# Antibody recognition of a mixed apolar and charged surface on PqqD

A binder for this site must cover exposed hydrocarbon without stranding the charged groups around it. The target is PqqD from Alphaproteobacteria, the peptide chaperone of pyrroloquinoline quinone biosynthesis. Its helices place apolar side chains beside carboxylates, while the adjoining strands and loops carry charges of both signs.

Target sequence: MTAQAPIGSDSKPRLPRGVRLKYDETRGEWLLLAPERVIKLDSIAVEILKRCDGNAGFDAIVDDLVAQFSAERGRVETDVRALLGELAAKRMVDL

Starting antibody Fv: VH: EVQLQESGPSLVKPSQTLSLTCSVTGDSIILAGQSWIRKFPGNKLEYMGYIKLFGPPEYHPSLKSRISITRDTSKNQYYLQLNSVTTEDTATYYCASNDNDVWGAGTTVTVSS VL: DIVLTQSPATLSVTPGDSVSLSCRASQSIGNKLHWYQQKSHESPRLLIKYAAKLESGIPSRFSGSGSGTDFTLSINSVETEDFGMYFCQQSLSELYTFGGGTKLEIK

Predicted complex (target, then binder):
């Protein structure tokens, strides 16, 4: 699939009720926890999801990550869209 | 269940580029992981590198000048390119998940004239 | 570079014996040491994460211990399916490294 479901520039991603980020001290890793599912997150995925507070728009999240990581905007947008799209399909992010 | 499958040539000539594909099923590669490991004759394992979300790729220092790991999320595949191969690159190549808890079956590549 | 040194290189035993395999790190890695088994013609299989956490589906005769620089994989009462290669791997560095392996073989 070459196109994701559109995430509008003013979409305000958030973690739905029952879904939360947790640092697992025993394993030294970040997890995204949901009632039926647990996903291990890499450090960049954690930074993306920390910004998914229901207040920041998609483009604002991308711009902030570009500034923080000094990364190419097209790459950041592509990867944020892919992660949020996949998690939304799993009902672990509301868009 | 996440499954990984390597594909590509079994024989490559010295000085050429080795190109391998990892096909992933059971989850998106964004969530499953994007790494390559090889096992040399003599059972030595080398972690070649990985890519993650938009951060810089991480490669074994001895390979940095000639390795590339890339992905195509629309095909749920990721790729290894190793340029300028020599007979010392003869190995079984594995793709693996982020924390190496799921491995592909491996593909043996011989570099020979 | 974090170097992992495994010893012995080969360990020959009779089924029923109990054994210990050593992995030593060139610097402290805390508990970020993981153990793999690889049988002939198979992919590596994760046994233990974080020095001592047994993975789901791995028999309880396997255990791990250690922290810092010295780590041990123990197999209580070796079974015939346990013969093969054992590797340790560190995850303190983003570029993981593996030990040279210990071959567990039938005497």
């Amino acid at each position: 699939m070459t196109a994701q479901a559109p995430i509008g520039s003013d979409s305000k991603p958030r973690l739905p009720r029952g879904v939360r980020l947790k640092y697992d001290e025993t394993r030294g890793e970040w997890l995204l926890l949901a009632p039926e599912r647990v996903i291990k997150l890499d450090s960049i995925a954690v930074e993306i999801l920390k910004r998914c507070d229901g207040n920041a728009g998609f483009d604002a999240i991308v711009d902030d990550l570009v500034a923080q990581f000094s990364a190419e905007r097209g790459r950041v947008e592509t990867d944020v869209r892919a992660l949020l799209g996949e998690l939304a399909a799993k009902r672990m992010v509301d868009l | 269940e996440v499954q990984l499958q390597e594909s590509g040539p079994s024989l490559v000539k010295p000085s050429q580029t080795l190109s391998l594909t990892c096909s992933v099923t059971g989850d998106s590669i964004i969530l499953a992981g994007q790494s390559w490991i090889r096992k040399f004759p003599g059972n030595k394992l080398e972690y070649m590198g990985y890519i993650k979300l938009f951060g810089p790729p991480e490669y074994h220092p001895s390979l940095k000048s000639r390795i590339s790991i890339t992905r195509d999320t629309s095909k749920n595949q990721y790729y290894l390119q190793l340029n300028s191969v020599t007979t010392e690159d003869t190995a079984t190549y594995y793709c693996a998940s982020n924390d190496n808890d799921v491995w592909g079956a491996g593909t043996t590549v011989t570099v020979s004239s | 570079d974090i170097v992992l040194t495994q010893s012995p290189a080969t360990l020959s035993v009779t089924p029923g014996d109990s054994v210990s395999l050593s992995c030593r790190a060139s610097q402290s890695i805390g508990n970020k040491l993981h153990w793999y088994q690889q049988k002939s013609h198979e992919s590596p299989r994760l046994l233990i994460k974080y020095a001592a956490k047994l993975e789901s589906g791995i028999p309880s005769r396997f255990s791990g211990s250690g922290s810092g620089t010295d780590f041990t994989l123990s197999i209580n009462s070796v079974e015939t399916e346990d013969f093969g290669m054992y590797f340790c791997q560190q995850s303190l560095s983003e570029l993981y490294t593996f030990g040279g392996g210990t071959k567990l073989e039938i005497k």

Every structure and effect described here is predicted, and none rests on a binding measurement. Antibody residues are marked HC (heavy chain) or LC (light chain), and target residues have no prefix. Numbering is sequential along each chain. Each step mutates the current lead and is compared with it.

## The helical face

Step 1 combines HC I30->V in CDR-H1 with HC G55->V in CDR-H2, and the modelled interaction gets stronger. HC V30 keeps the isoleucine's contacts with A82 and L83 and adds E86. HC V55 rests against I44, which the glycine only grazed, and HC K52 gains a hydrogen bond to S43. Fuller coverage of the helices plausibly helps, and both mutations are kept.

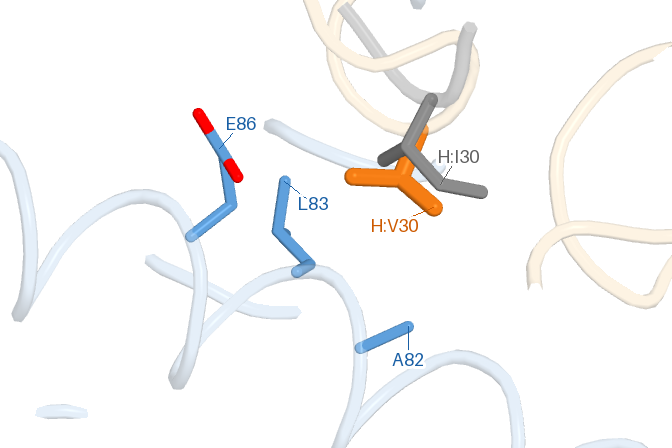
HC I30->V beside A82, L83 and E86, with the old side chain gray, the new one orange and target residues blue. Each close-up shows one of several predicted models, with close polar atoms joined by dashes; a bond that most other predictions lack is treated as absent in the text.

Step 2 introduces HC A32->Q in CDR-H1 with HC K52->R and HC F54->I in CDR-H2, and the result is superior by the score. Where alanine hardly reached the target, glutamine lies along K40 and L41 and hydrogen-bonds to the K40 backbone. Arginine preserves the bond to S43. HC I54 occupies the apolar pocket of I44, I48, F69 and V76, giving up the ring's reach to L65 and R75 but retaining a backbone hydrogen bond to D79. All three enter the current lead, their separate contributions unresolved.

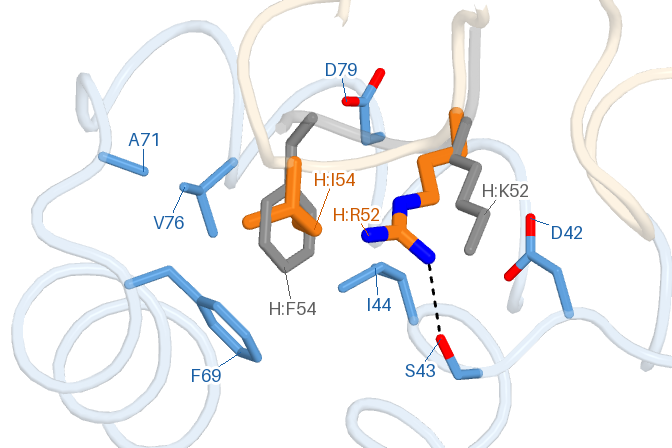
HC F54->I and HC K52->R among S43, I44, F69, V76 and D79.

With HC L53->F and HC I54->F in step 3, predicted binding is much weaker. HC F53 extends from the leucine's partners, D79 and L83, to D42, I44, A45 and I48, while HC F54 recovers its earlier contacts. CDR-H1, however, loses packing against I39 and L41 and the backbone hydrogen bond from HC G33 to D42. Two adjacent rings may gain their contacts at that loop's expense, and neither is kept.

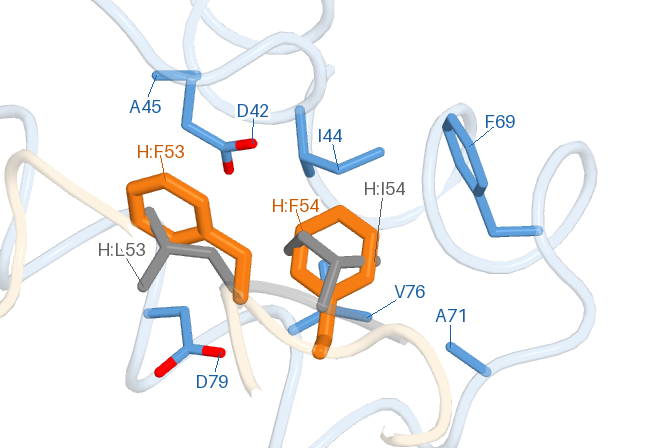
HC L53->F and HC I54->F near D42, I44, A45, F69 and D79.

## The pocket and its charged surroundings

Step 4 makes HC I54->E and HC P57->E in CDR-H2 and LC E55->W in CDR-L2. The set is computed to be highly unfavorable and is dropped. No reliable pose emerges, so only the old contacts offer clues. A carboxylate replaces the pocket's isoleucine, probably a costly exchange near D79, and tryptophan cannot keep the salt bridge between LC E55 and R27. The proline had merely brushed R75.

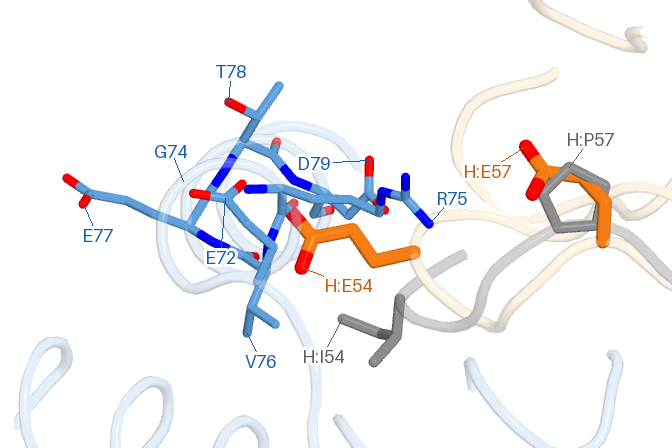
HC I54->E and HC P57->E, overlaid on the earlier design's pose near R75, V76 and D79.

Step 5 repeats HC P57->E alongside HC D101->W in CDR-H3 and LC K49->W in the framework. Predicted binding is essentially unchanged, and the current lead stands. HC E57 forms a salt bridge with R75, and LC W49 leans on R27, which the lysine scarcely met. HC W101 forfeits the aspartate's bridge to K40 and finds no steady partner. Gains and losses may cancel, and HC E57 now seems an unlikely sole cause of the previous result.

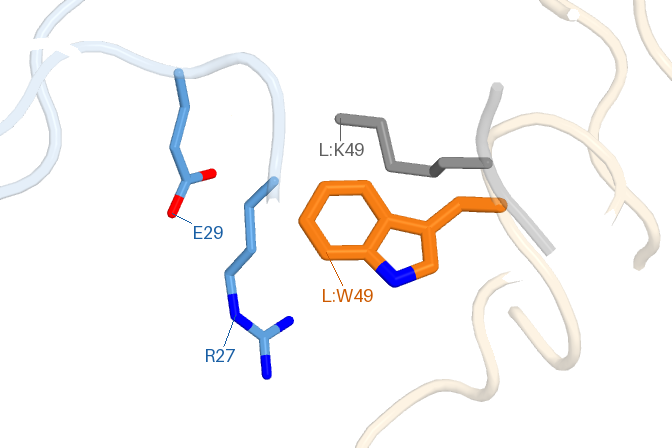
LC K49->W next to R27 and E29.

## The segment from I39 to I44

In step 6, HC G33->K in CDR-H1, HC L53->Y and LC Y50->Q in CDR-L2 make the modelled interaction far weaker, and are discarded. HC Y53 reaches beyond the leucine's contacts to hydrogen-bond with D42 and the A45 backbone. Yet HC K33 loses the glycine's bond to D42, LC Q50 loses the tyrosine's contact with G28, and HC Q32 stops packing against K40 and L41. As in step 3, a ring at HC 53 accompanies a loosened CDR-H1, though here the lysine could also be responsible.

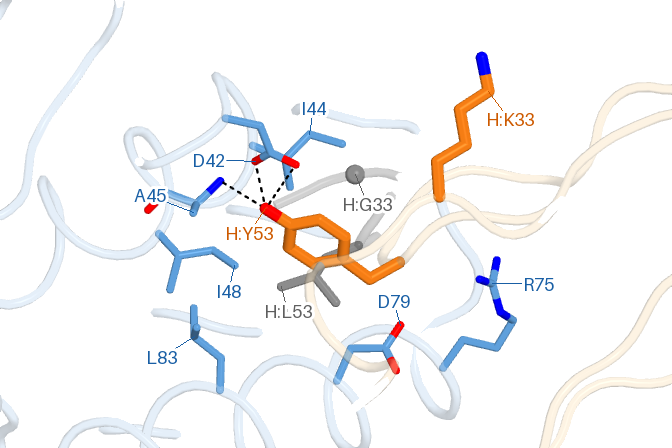
HC L53->Y and HC G33->K with D42, I44, A45, I48 and D79.

Step 7 tests HC Q32->W alone, which comes out about level by the score and is not adopted. Tryptophan still touches K40 but loses the hydrogen bond to its backbone and the contact with L41. D42 exchanges its bond to HC G33 for interactions with HC Y50 and HC R52, which may compensate.

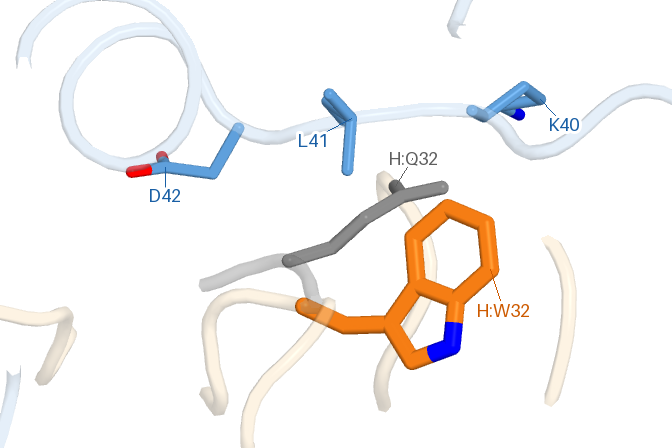
HC Q32->W alongside K40, L41 and D42.

Step 8 joins HC R52->N, HC I54->F and HC D101->W, giving a variant far inferior by the score to the current lead, which stays. Asparagine bonds to D42 in place of the arginine's contacts with S43 and I44, phenylalanine again reaches L65 and R75, and the K40 salt bridge disappears. CDR-H1 once more loses packing with I39 and L41. Because HC W101 was tolerated in step 5, the CDR-H2 mutations are the likelier cause.

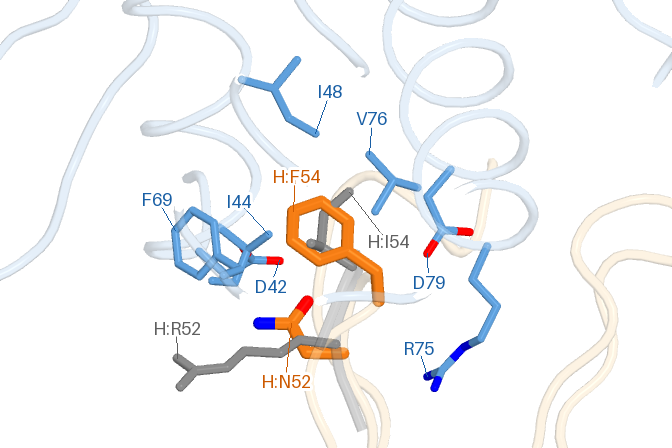
HC I54->F and HC R52->N amid D42, I44, F69, R75 and D79.

Step 9 brings HC S28->K in CDR-H1 together with HC L53->H and HC I54->R. Predicted binding is much weaker, and none is retained. The variant has no dependable pose. The original residues touched E86, the D79 and L83 patch, and the apolar pocket, respectively. Read with step 4, this suggests that the pocket suits neither sign of charge, although neither step isolates HC 54.

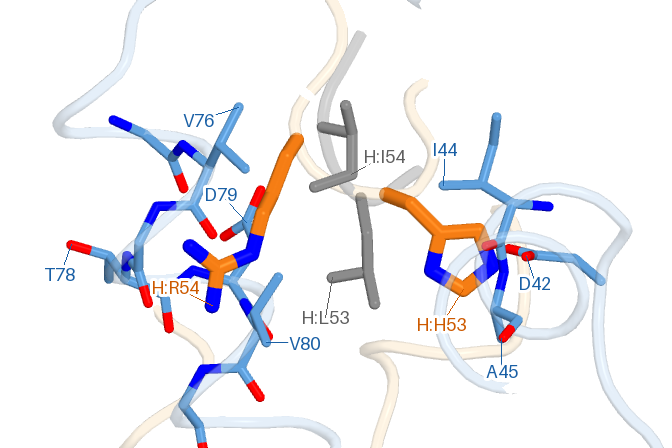
HC I54->R and HC L53->H, superimposed on the earlier design's pose near I44, V76 and D79.

Step 10 is the single CDR-H1 mutation HC L31->F, which is computed to be favorable and joins the current lead. Leucine contacted I39, L41 and L87. Phenylalanine keeps these, along with the main-chain hydrogen bond to D42, and also reaches L83, E86 and K90. The broader ring appears to span the gap between strand and helix, and here the gain belongs to one mutation.

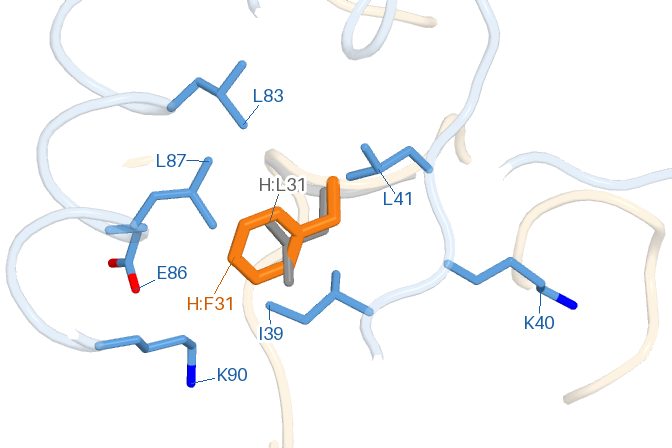
HC L31->F among I39, L41, L83, E86, L87 and K90.

In step 11, HC G33->S, HC D99->E in CDR-H3 and LC I53, introduced by LC K53->I in CDR-L2, make the modelled interaction stronger. Serine preserves the backbone bond to D42. The aspartate sat close to the like-charged E29, whereas the longer glutamate lies against L41 and D42. LC I53 adds R27 to the lysine's contact with T26. Reduced repulsion and new packing may outweigh the loss of the HC D101 bridge to K40 and of some HC Q32 packing. All three are carried forward.

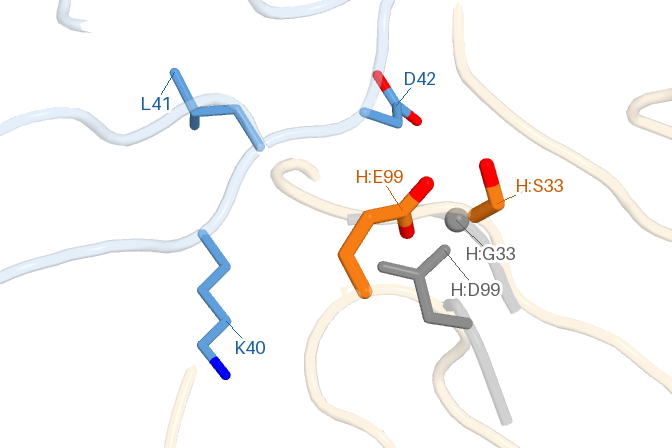
HC D99->E and HC G33->S beside K40, L41 and D42, with the old binder laid onto the new pose.

## The R27 loop and the helical pocket

Step 12 applies HC I54->T, HC E99->Y and LC Y50->F. The combination is computed to be strongly unfavorable and is set aside. Threonine holds I44 and V76 but no longer reaches I48 or F69. HC Y99 trades L41 for a hydrogen bond to the S43 backbone, and LC F50 loses the tyrosine's bond to the G28 backbone. A pocket underfilled by a small polar residue is a reasonable, if unproven, explanation.

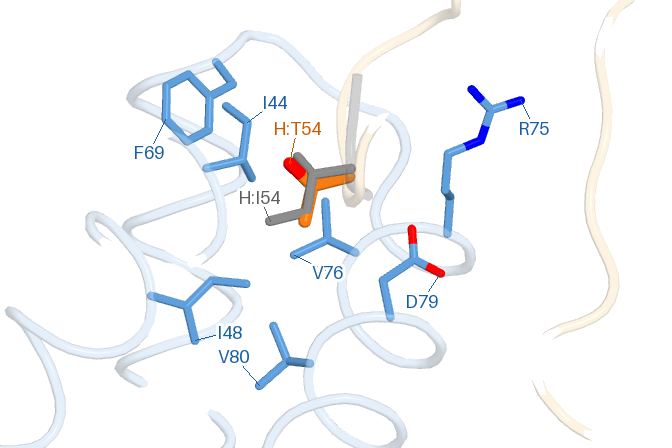
HC I54->T with I44, I48, F69, V76 and D79.

LC I53->F, alone in step 13, leaves predicted binding about the same and is not kept. The ring touches T26 but loses R27, so extra bulk offers no evident advantage here.

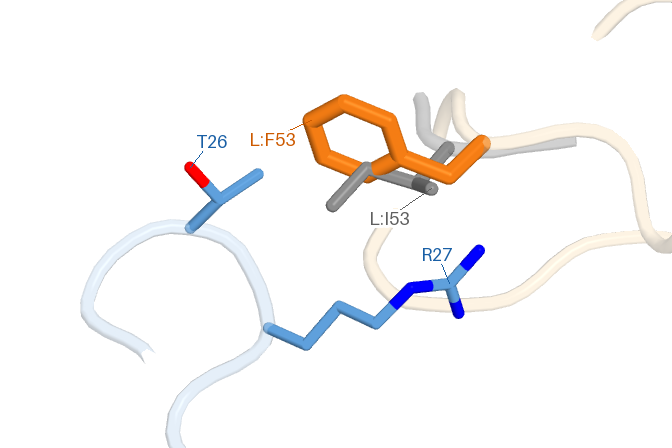
LC I53->F beside T26 and R27.

Step 14 pairs HC R52->V with HC I54->M, and the modelled interaction gets weaker, leaving the current lead in place. Methionine keeps the isoleucine's pocket contacts and adds L65. Valine retains I44 but loses D42 and the hydrogen bond to S43, while HC V55 slips from I44. Removal of the arginine, shared with step 8, may matter, as may the cost of ordering a flexible methionine.

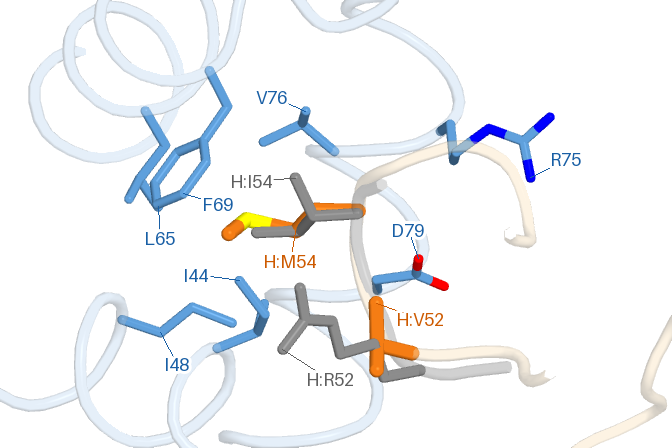
HC I54->M and HC R52->V near I44, I48, L65, F69 and V76.

Step 15 makes LC K49->R and LC Y50->D, with no appreciable change by the score, and neither is adopted. Arginine maintains the lysine's salt bridge to E29 and bonds to the R27 backbone, but approaches that residue's positive charge. Aspartate surrenders the tyrosine's packing and its bond to G28, and only skims R27. This edge of the interface seems to accept alternative arrangements.

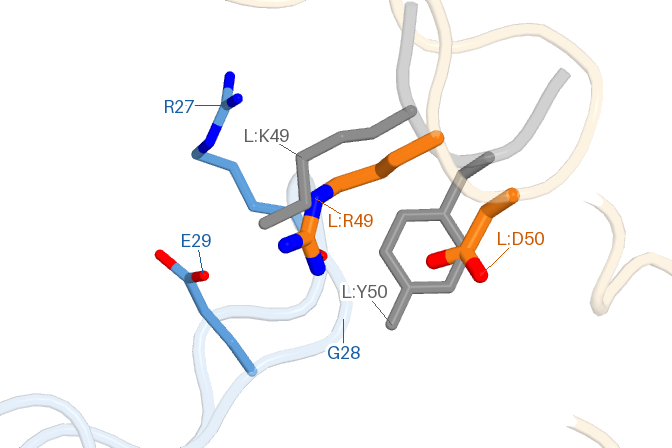
LC K49->R and LC Y50->D facing R27, G28 and E29.

## The assembled interface

The best design is the lead from step 11, whose predicted binding is far stronger than that of the starting Fv. It carries HC I30->V, HC L31->F, HC A32->Q, HC G33->S, HC K52->R, HC F54->I, HC G55->V, HC D99->E and LC K53->I.

Final sequence: VH: EVQLQESGPSLVKPSQTLSLTCSVTGDSIVFQSQSWIRKFPGNKLEYMGYIRLIVPPEYHPSLKSRISITRDTSKNQYYLQLNSVTTEDTATYYCASNENDVWGAGTTVTVSS VL: DIVLTQSPATLSVTPGDSVSLSCRASQSIGNKLHWYQQKSHESPRLLIKYAAILESGIPSRFSGSGSGTDFTLSINSVETEDFGMYFCQQSLSELYTFGGGTKLEIK

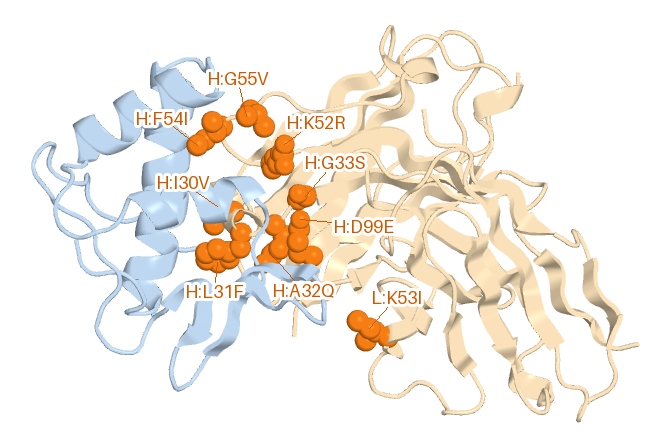
The whole final complex, with PqqD pale blue, the antibody pale orange and side chains that differ from the start as orange spheres.

The predictions favor two hydrophobic anchors: phenylalanine at HC 31, between the I39 strand and the L87 helix, and a medium-sized branched aliphatic residue at HC 54, among I44, I48, F69 and V76. Only the first is supported by an isolated mutation. Valines at HC 30 and HC 55 extend the packing. Between the anchors, the favored pattern is polar, with CDR-H1 backbone bonds to D42 and a long basic residue at HC 52 reaching S43. Salt bridges from HC D27 to K90, HC R71 to D79, LC K49 to E29 and LC E55 to R27 line the rim.

HC 32 and the light-chain positions 49, 50 and 53 appear to allow some variety. On the evidence of combined mutations, the predictions disfavor charged or small polar residues at HC 54, aromatic rings at HC 53, short side chains at HC 52, and any added contact that costs CDR-H1 its hold on I39 through D42.